The binding site on the IIA component of a clostridial glucose-subfamily PTS system posed a problem of mixed chemistry. Hydrophobic side chains on its strands and loops lay close to aspartates and lysines, so a partner had to cover a greasy surface while accommodating charges of both signs. The partner here was a 91-residue minibinder.

Target sequence: MFEFLKKKVVAPDDVLAAPIKGMAVPSSSINDPTFGQEMLGKGMAIEPSEGKLYSPIDGSVAVVIDTKHALSIVSDNGAEILMHVGLDTVKLKGKYFTPKVSVGDKVKKGDLILEFDIDALKGEGFDVITPIIICNSDIYKEVKTNVGQEVSVGDTIIELTK

Starting binder sequence: MKKVKLTLEERFAVVTAYDNWDDPPDLINPEVDDDGNVRAELKVNDQSFEVDMYPEDGKLIIDLNNVNKGSALRLAVGLEDGKVELERLDQ

In silico complex, binder last:
Amino acid sequence: MFEFLKKKVVAPDDVLAAPIKGMAVPSSSINDPTFGQEMLGKGMAIEPSEGKLYSPIDGSVAVVIDTKHALSIVSDNGAEILMHVGLDTVKLKGKYFTPKVSVGDKVKKGDLILEFDIDALKGEGFDVITPIIICNSDIYKEVKTNVGQEVSVGDTIIELTK
Amino acid sequence: MKKVKLTLEERFAVVTAYDNWDDPPDLINPEVDDDGNVRAELKVNDQSFEVDMYPEDGKLIIDLNNVNKGSALRLAVGLEDGKVELERLDQ
Repeated sequence: MFEFLKKKVVAPDDVLAAPIKGMAVPSSSINDPTFGQEMLGKGMAIEPSEGKLYSPIDGSVAVVIDTKHALSIVSDNGAEILMHVGLDTVKLKGKYFTPKVSVGDKVKKGDLILEFDIDALKGEGFDVITPIIICNSDIYKEVKTNVGQEVSVGDTIIELTK
Repeated sequence: MKKVKLTLEERFAVVTAYDNWDDPPDLINPEVDDDGNVRAELKVNDQSFEVDMYPEDGKLIIDLNNVNKGSALRLAVGLEDGKVELERLDQ
């Protein structure tokens, strides 16, 4: 067999680490049609077991919503990543959420970006599922998601290939 | 799937408006007319969206307008089935 049959594996253009510990699930599991129908972009979610959210990639903070339950990072390579803690959690008006970053901050993969009181959220009846969305997913030919297992912070959950 | 190209701020405005469609406590200065139509403001970063919510043809219509950016979006929520459609109205 000739050497051309040993094709190089094309490395992804960006690799996202799990920003939160929990069960990785497909977007279709999200009980919110703006996420579950991928209206905001392709992605996945994590059902978190802990109330600490970490940056999934090296980049900069682009949005921290006033009610503190959602934020976005633009990766160094241009991936636009939206992370939204829980469903309907805007109604908490920032209660139980403590951002650790501000718009314009540079972050590295694994930096703590948001803390939230997961027990209080659950205690008030909120679904804590956390969508992780590639907002500009249309520029990628592949958005590969790794779902169906427990993940720890740092495990690969999304690979992006242009 | 129908792809609507949105900025980051528009995506946050869409999900935030959807989250408030059945109980708008987080909209800024909401006004409710005699027919129950809602007009309010929603902010994402330094961008402001005028939000209008009204029923039409078995759907709740949620219009998001940012005049300073020329942005106009419509979210339509089926009142019986909860199905959501998003459409860009601006040029």

All structures and binding effects described here were computed, and none was measured.

## Variant 1: V84→A

With V84→A engineered into strand 6 of the binder, the target was predicted to find it a tighter partner. Valine had rested against the target's P33 and M39. Alanine kept both contacts and added a backbone hydrogen bond to target Q37, while binder D19 came against target D88. The smaller side chain may have let the strand settle close enough for its backbone to bond. The swap was carried forward.

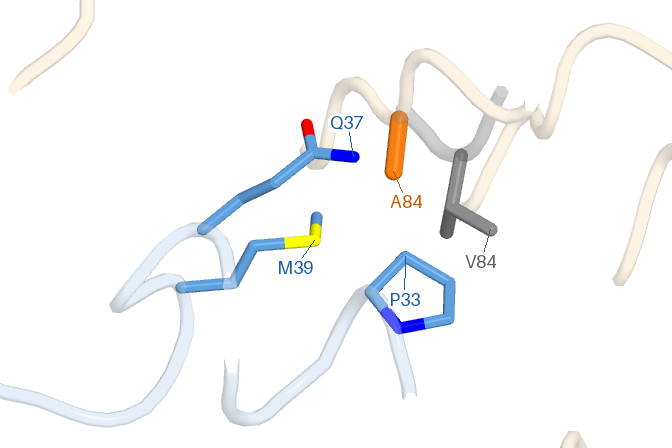
V84→A beside target P33, Q37 and M39, with the old side chain in gray, the new one in orange and target residues in blue. The close-ups each come from a single predicted structure, whose polar contacts are dashed; the text follows the consensus of the predictions, so the two can differ.

## Variant 2: K83→H

The modelled interaction of the K83→H variant kept about the strength of the running best. Lysine and histidine alike only grazed target Q37 from strand 6. Elsewhere, binder V44 gained contact with target I65, and binder D26 lost a salt bridge to target K93, with little net effect. K83 stayed.

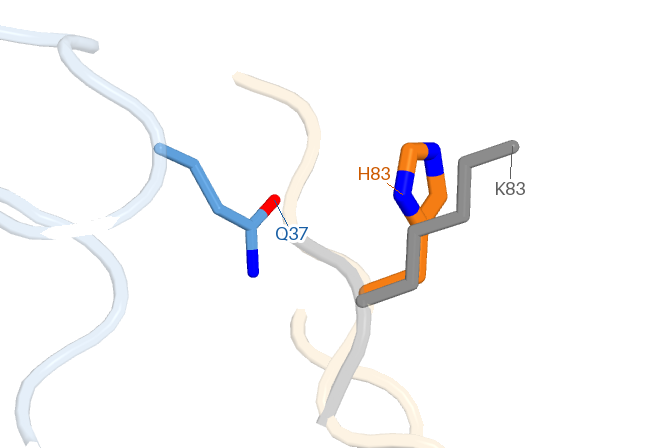
K83→H beside target Q37.

## Variant 3: R11→D

Following R11→D in helix 1, the binder was expected to hold the target far less tightly. Arginine had lain against target L40 and C135 and hydrogen-bonded to their backbones. With aspartate, no reliable bound structure emerged. A short carboxylate can neither reach as far nor donate hydrogen bonds to backbone carbonyls, which probably explained the loss. R11 was retained.

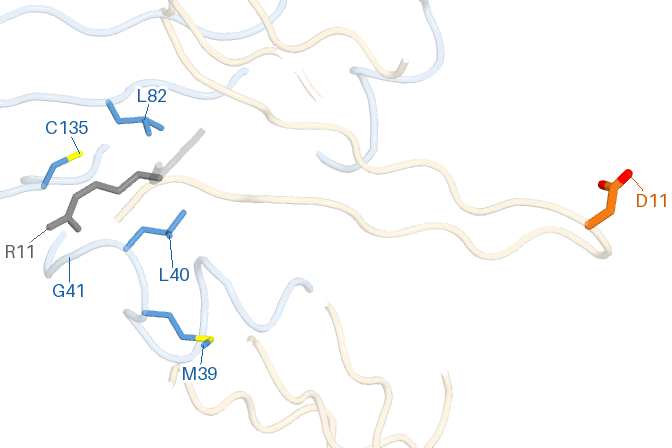
R11→D with target M39, L40, G41, L82 and C135.

## Variant 4: D19→Q

The D19→Q variant's predicted affinity sank far below that of the running best. On helix 1, D19 had touched target D88 and V90, its negative charge close to those of target D32 and D88. A neutral amide should have eased that repulsion, yet the variant could not be placed on the target with confidence. The contacts did not explain this result, and the swap was not taken up.

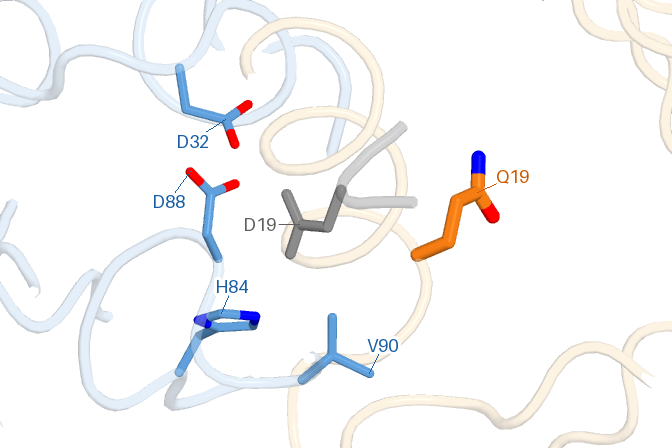
D19→Q with target D32, H84, D88 and V90.

## Variant 5: A84→Q

With A84→Q built in, the binder was predicted to be a much looser partner. Alanine had fitted against target P33 and M39 while its backbone bonded to target Q37. Glutamine left the binding geometry uncertain, plausibly because a long polar side chain lacked room where the strand ran so close to the target. Alanine remained.

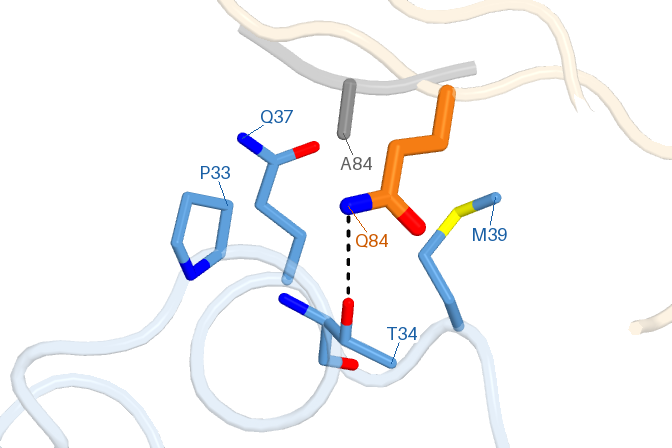
A84→Q with target P33, T34, Q37 and M39.

## Variant 6: D26→Y

The computed interaction of the D26→Y variant lost a great deal of strength against the running best. This loop aspartate had leaned on target K93 and formed a salt bridge with it, whereas tyrosine gave no dependable complex. The K83→H variant had lost the same bridge at no evident cost, so the bulky ring, or the removal of negative charge near the target's lysines, may have mattered more than that one pairing. D26 was kept.

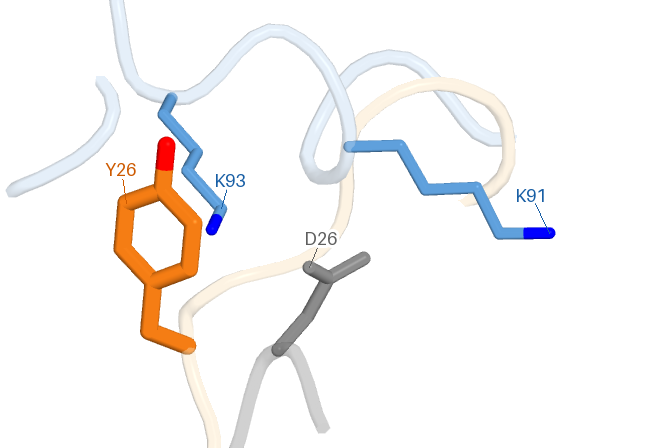
D26→Y near target K91 and K93.

## Variant 7: F12→V

After F12→V, the binder was predicted to bind much less tightly. From helix 1, phenylalanine had spread across target V63, I65, A70, L71, S72 and L82, a largely hydrophobic patch. The valine variant found no convincing bound position. Valine is also nonpolar, but it was probably too short to cover the patch, and its branched shape suits helices poorly. F12 stayed.

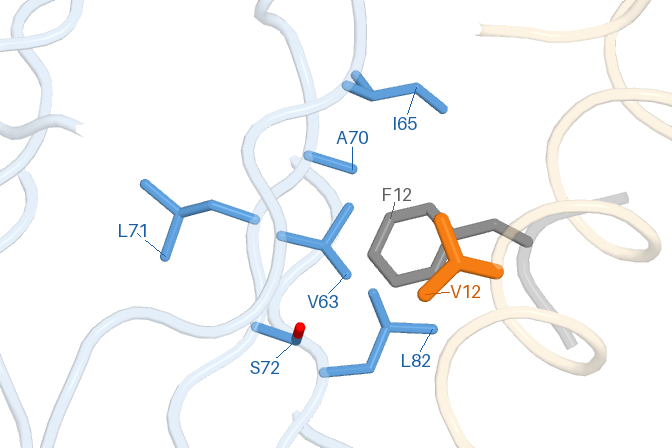
F12→V with target V63, I65, A70, L71, S72 and L82.

## Variant 8: Y18→R

The Y18→R variant's computed affinity fell far below that of the running best. Tyrosine, on helix 1, had lain along target D32, P33 and T34. Arginine could in principle pair with the aspartate, but no trustworthy arrangement was obtained. Aromatic rings stack well on proline, so this stretch may have favored a flat surface over an opposite charge. The swap was dropped.

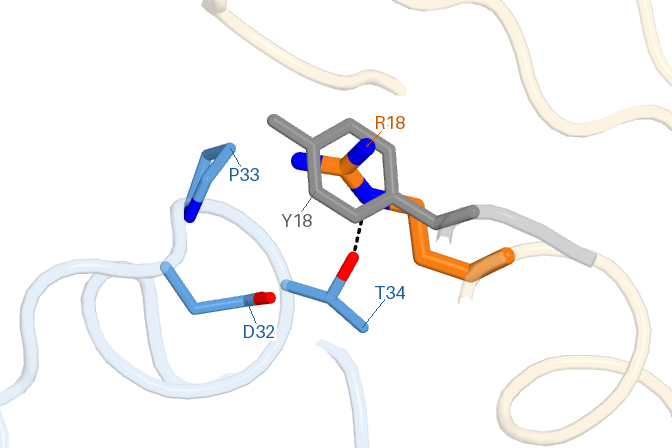
Y18→R beside target D32, P33 and T34.

## Variant 9: R11→F

With R11→F in the binder, the target was expected to find it a looser partner. Phenylalanine still touched target L40 and C135 and also reached L82 and I133, but arginine's hydrogen bonds to the target backbone were gone. Binder V15 also lost contact with target L40 and H84, and binder D19 with target D88. The penalty was smaller than with aspartate, suggesting that hydrophobic bulk replaced only part of arginine's contribution. R11 was again retained.

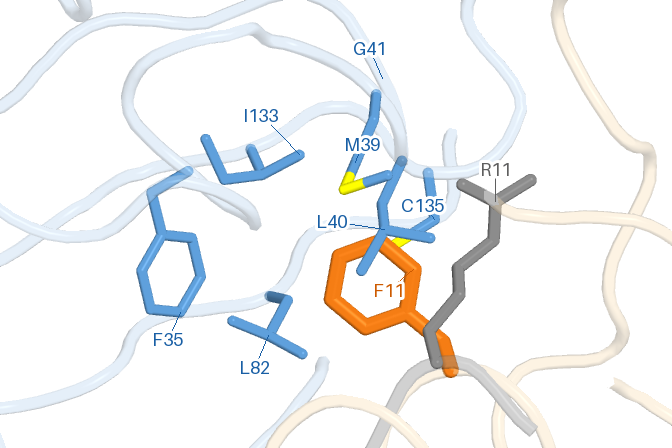
R11→F among target residues including L40, L82, I133 and C135.

## Variant 10: N20→S

The modelled interaction of the N20→S variant gained strength over the running best. At this helix 1 position, both residues merely brushed target V90. Binder V15 gained contact with target T34, while binder D19 left target V90 and binder D26 lost its packing and salt bridge with target K93. These changes did not clearly explain the gain, though they hinted at a shift in how the helix sat. S20 was carried forward with A84.

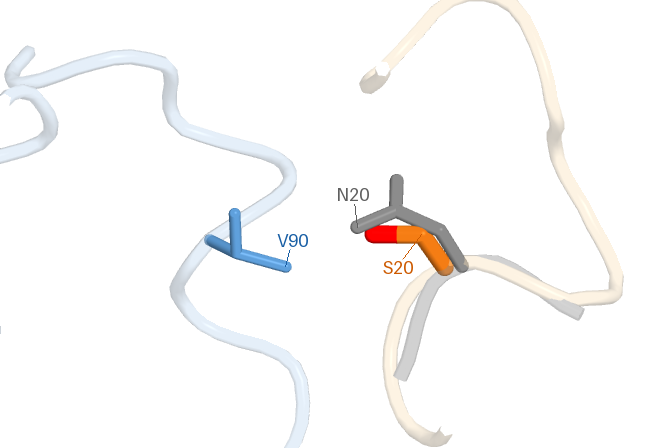
N20→S near target V90.

## Variant 11: G82→F

Following G82→F in strand 6, the binder was predicted to grip the target far less tightly. Glycine had made a backbone hydrogen bond to target Q37, and the variant had no well-defined binding mode. Glycine permits backbone angles that other residues resist, so phenylalanine may have distorted or crowded the strand. G82 remained.

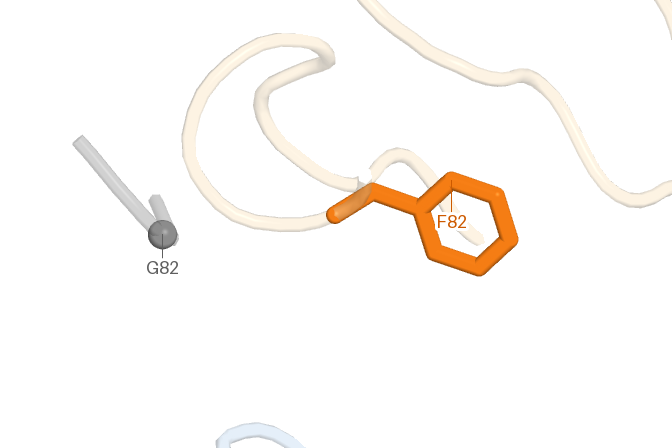
G82→F, with no target residue near enough to be drawn.

## Variant 12: D19→Q alongside S20

When D19→Q was made in the binder now carrying S20, predicted affinity rose above that of the running best. Aspartate had held its charge near target D32 and D88. Glutamine removed that repulsion, hydrogen-bonded to target D32, H84 and the backbone of D88, and rested against target L87 and D88.

The same swap had fared very badly in variant 4, and the two backgrounds differed only at position 20. The smaller serine may have allowed a seating of the helix that gave glutamine room. A swap's predicted value could thus depend on its neighbor. Q19 joined the running best.

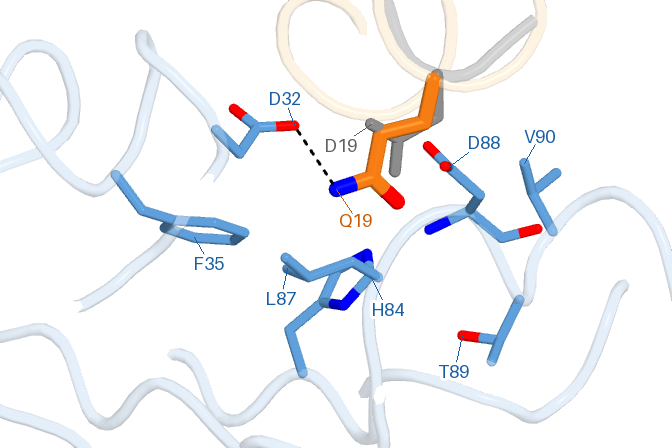
D19→Q among target residues including D32, H84, L87 and D88.

## Variant 13: W21→E

With W21→E introduced into helix 1, the binder was predicted to be an essentially unchanged partner. Tryptophan had only skimmed target K91, and glutamate made no lasting target contact despite its complementary charge. Binder L8 lost contact with target S72, and binder G82 lost its hydrogen bond to target Q37, without evident cost. W21 stayed.

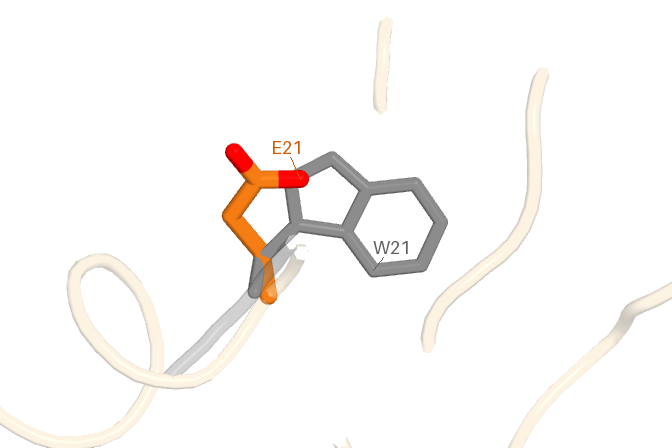
W21→E, with no target residue within drawing range.

## Variant 14: N45→V

The computed interaction of the N45→V variant was far weaker than that of the running best. This loop asparagine had hydrogen-bonded to the backbone of target A62 and touched target V63. Valine yielded no credible complex. Its side chain cannot form hydrogen bonds, so the loop probably lost a polar anchor on the target strand. N45 was kept.

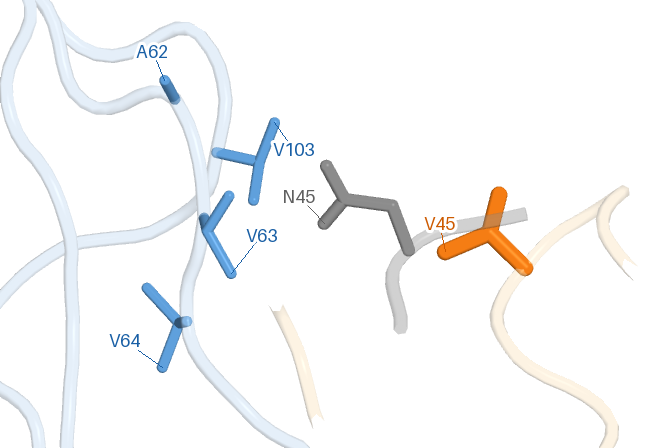
N45→V with target A62, V63, V64 and V103.

## Variant 15: A84→V

After A84→V, the binder was expected to bind much less tightly. Alanine had touched target P33 and M39 and bonded through its backbone to target Q37, and restoring valine left the binder's placement unresolved. The direction agreed with variant 1, although the starting design had formed an interface with valine here. With Q19 and S20 present, the binder may have tolerated the extra bulk less well. A84 stayed.

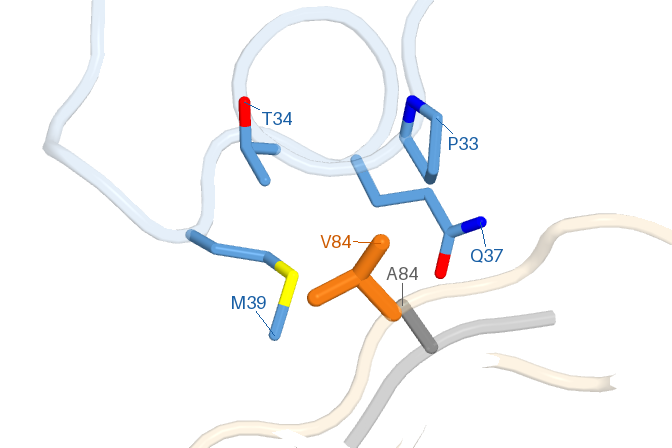
A84→V with target P33, T34, Q37 and M39.

## Variant 16: P25→D

The P25→D variant's predicted affinity climbed above that of the running best. The loop proline had made no persistent target contact, whereas aspartate formed a backbone hydrogen bond to target K93. Target K91 also gained a salt bridge from binder D26 and a hydrogen bond with the backbone of binder Q19. In exchange, Q19 lost its bond to target H84, and binder V15 left target T34. Replacing proline may have freed the loop to approach the lysines, with the added negative charge perhaps helping. The swap was kept.

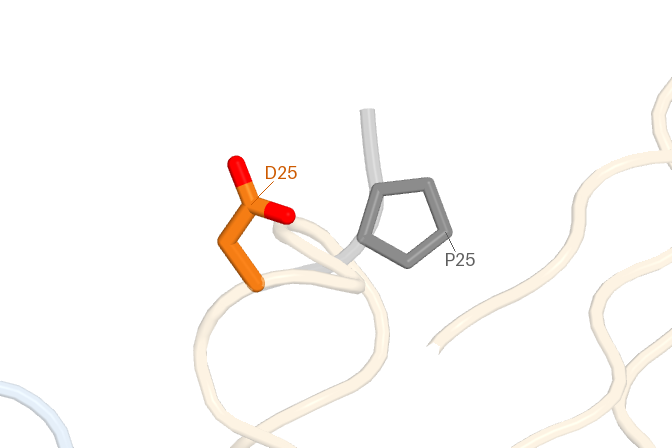
P25→D, shown without target residues because none lay close enough.

## What this target wanted from a binder

The best design overall combined V84→A, N20→S, D19→Q and P25→D. It was predicted to bind far better than the start, with a confidently modelled interface.

Final binder sequence: MKKVKLTLEERFAVVTAYQSWDDPDDLINPEVDDDGNVRAELKVNDQSFEVDMYPEDGKLIIDLNNVNKGSALRLAVGLEDGKAELERLDQ

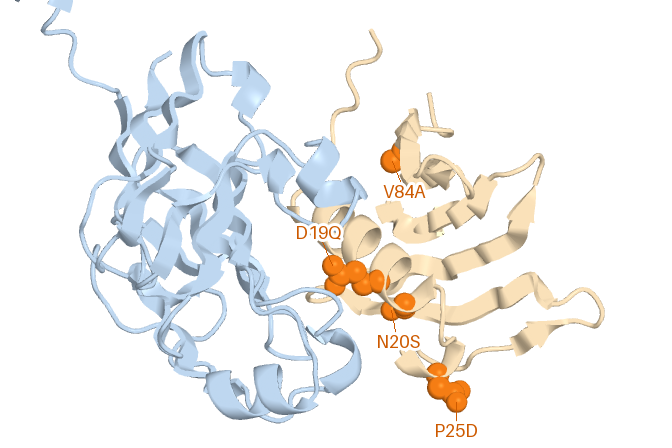
The whole final complex, with the target in pale blue, the binder in pale orange and the side chains that differ from the start as orange spheres.

The predictions favored an interface carried by the binder's helix 1. They called for a large aromatic at position 12 over the hydrophobic patch, arginine at 11 to bond with the backbone of target L40 and C135, and tyrosine at 18 along target P33. Near target D32 and D88 they preferred neutral glutamine at 19, but only once serine had replaced asparagine at 20.

Around that helix, they favored glycine at 82 and alanine at 84, whose backbones bonded to target Q37, and a hydrogen-bonding asparagine at 45. Aspartates at 25 and 26 suited the loop facing target K91 and K93. Binder positions 21 and 83 were indifferent to the swaps tried. The changes to avoid were added bulk at 26, 82 or 84, a smaller side chain at 12, arginine in place of the ring at 18, and the loss of side chains that hydrogen-bonded to the target backbone at 11 and 45.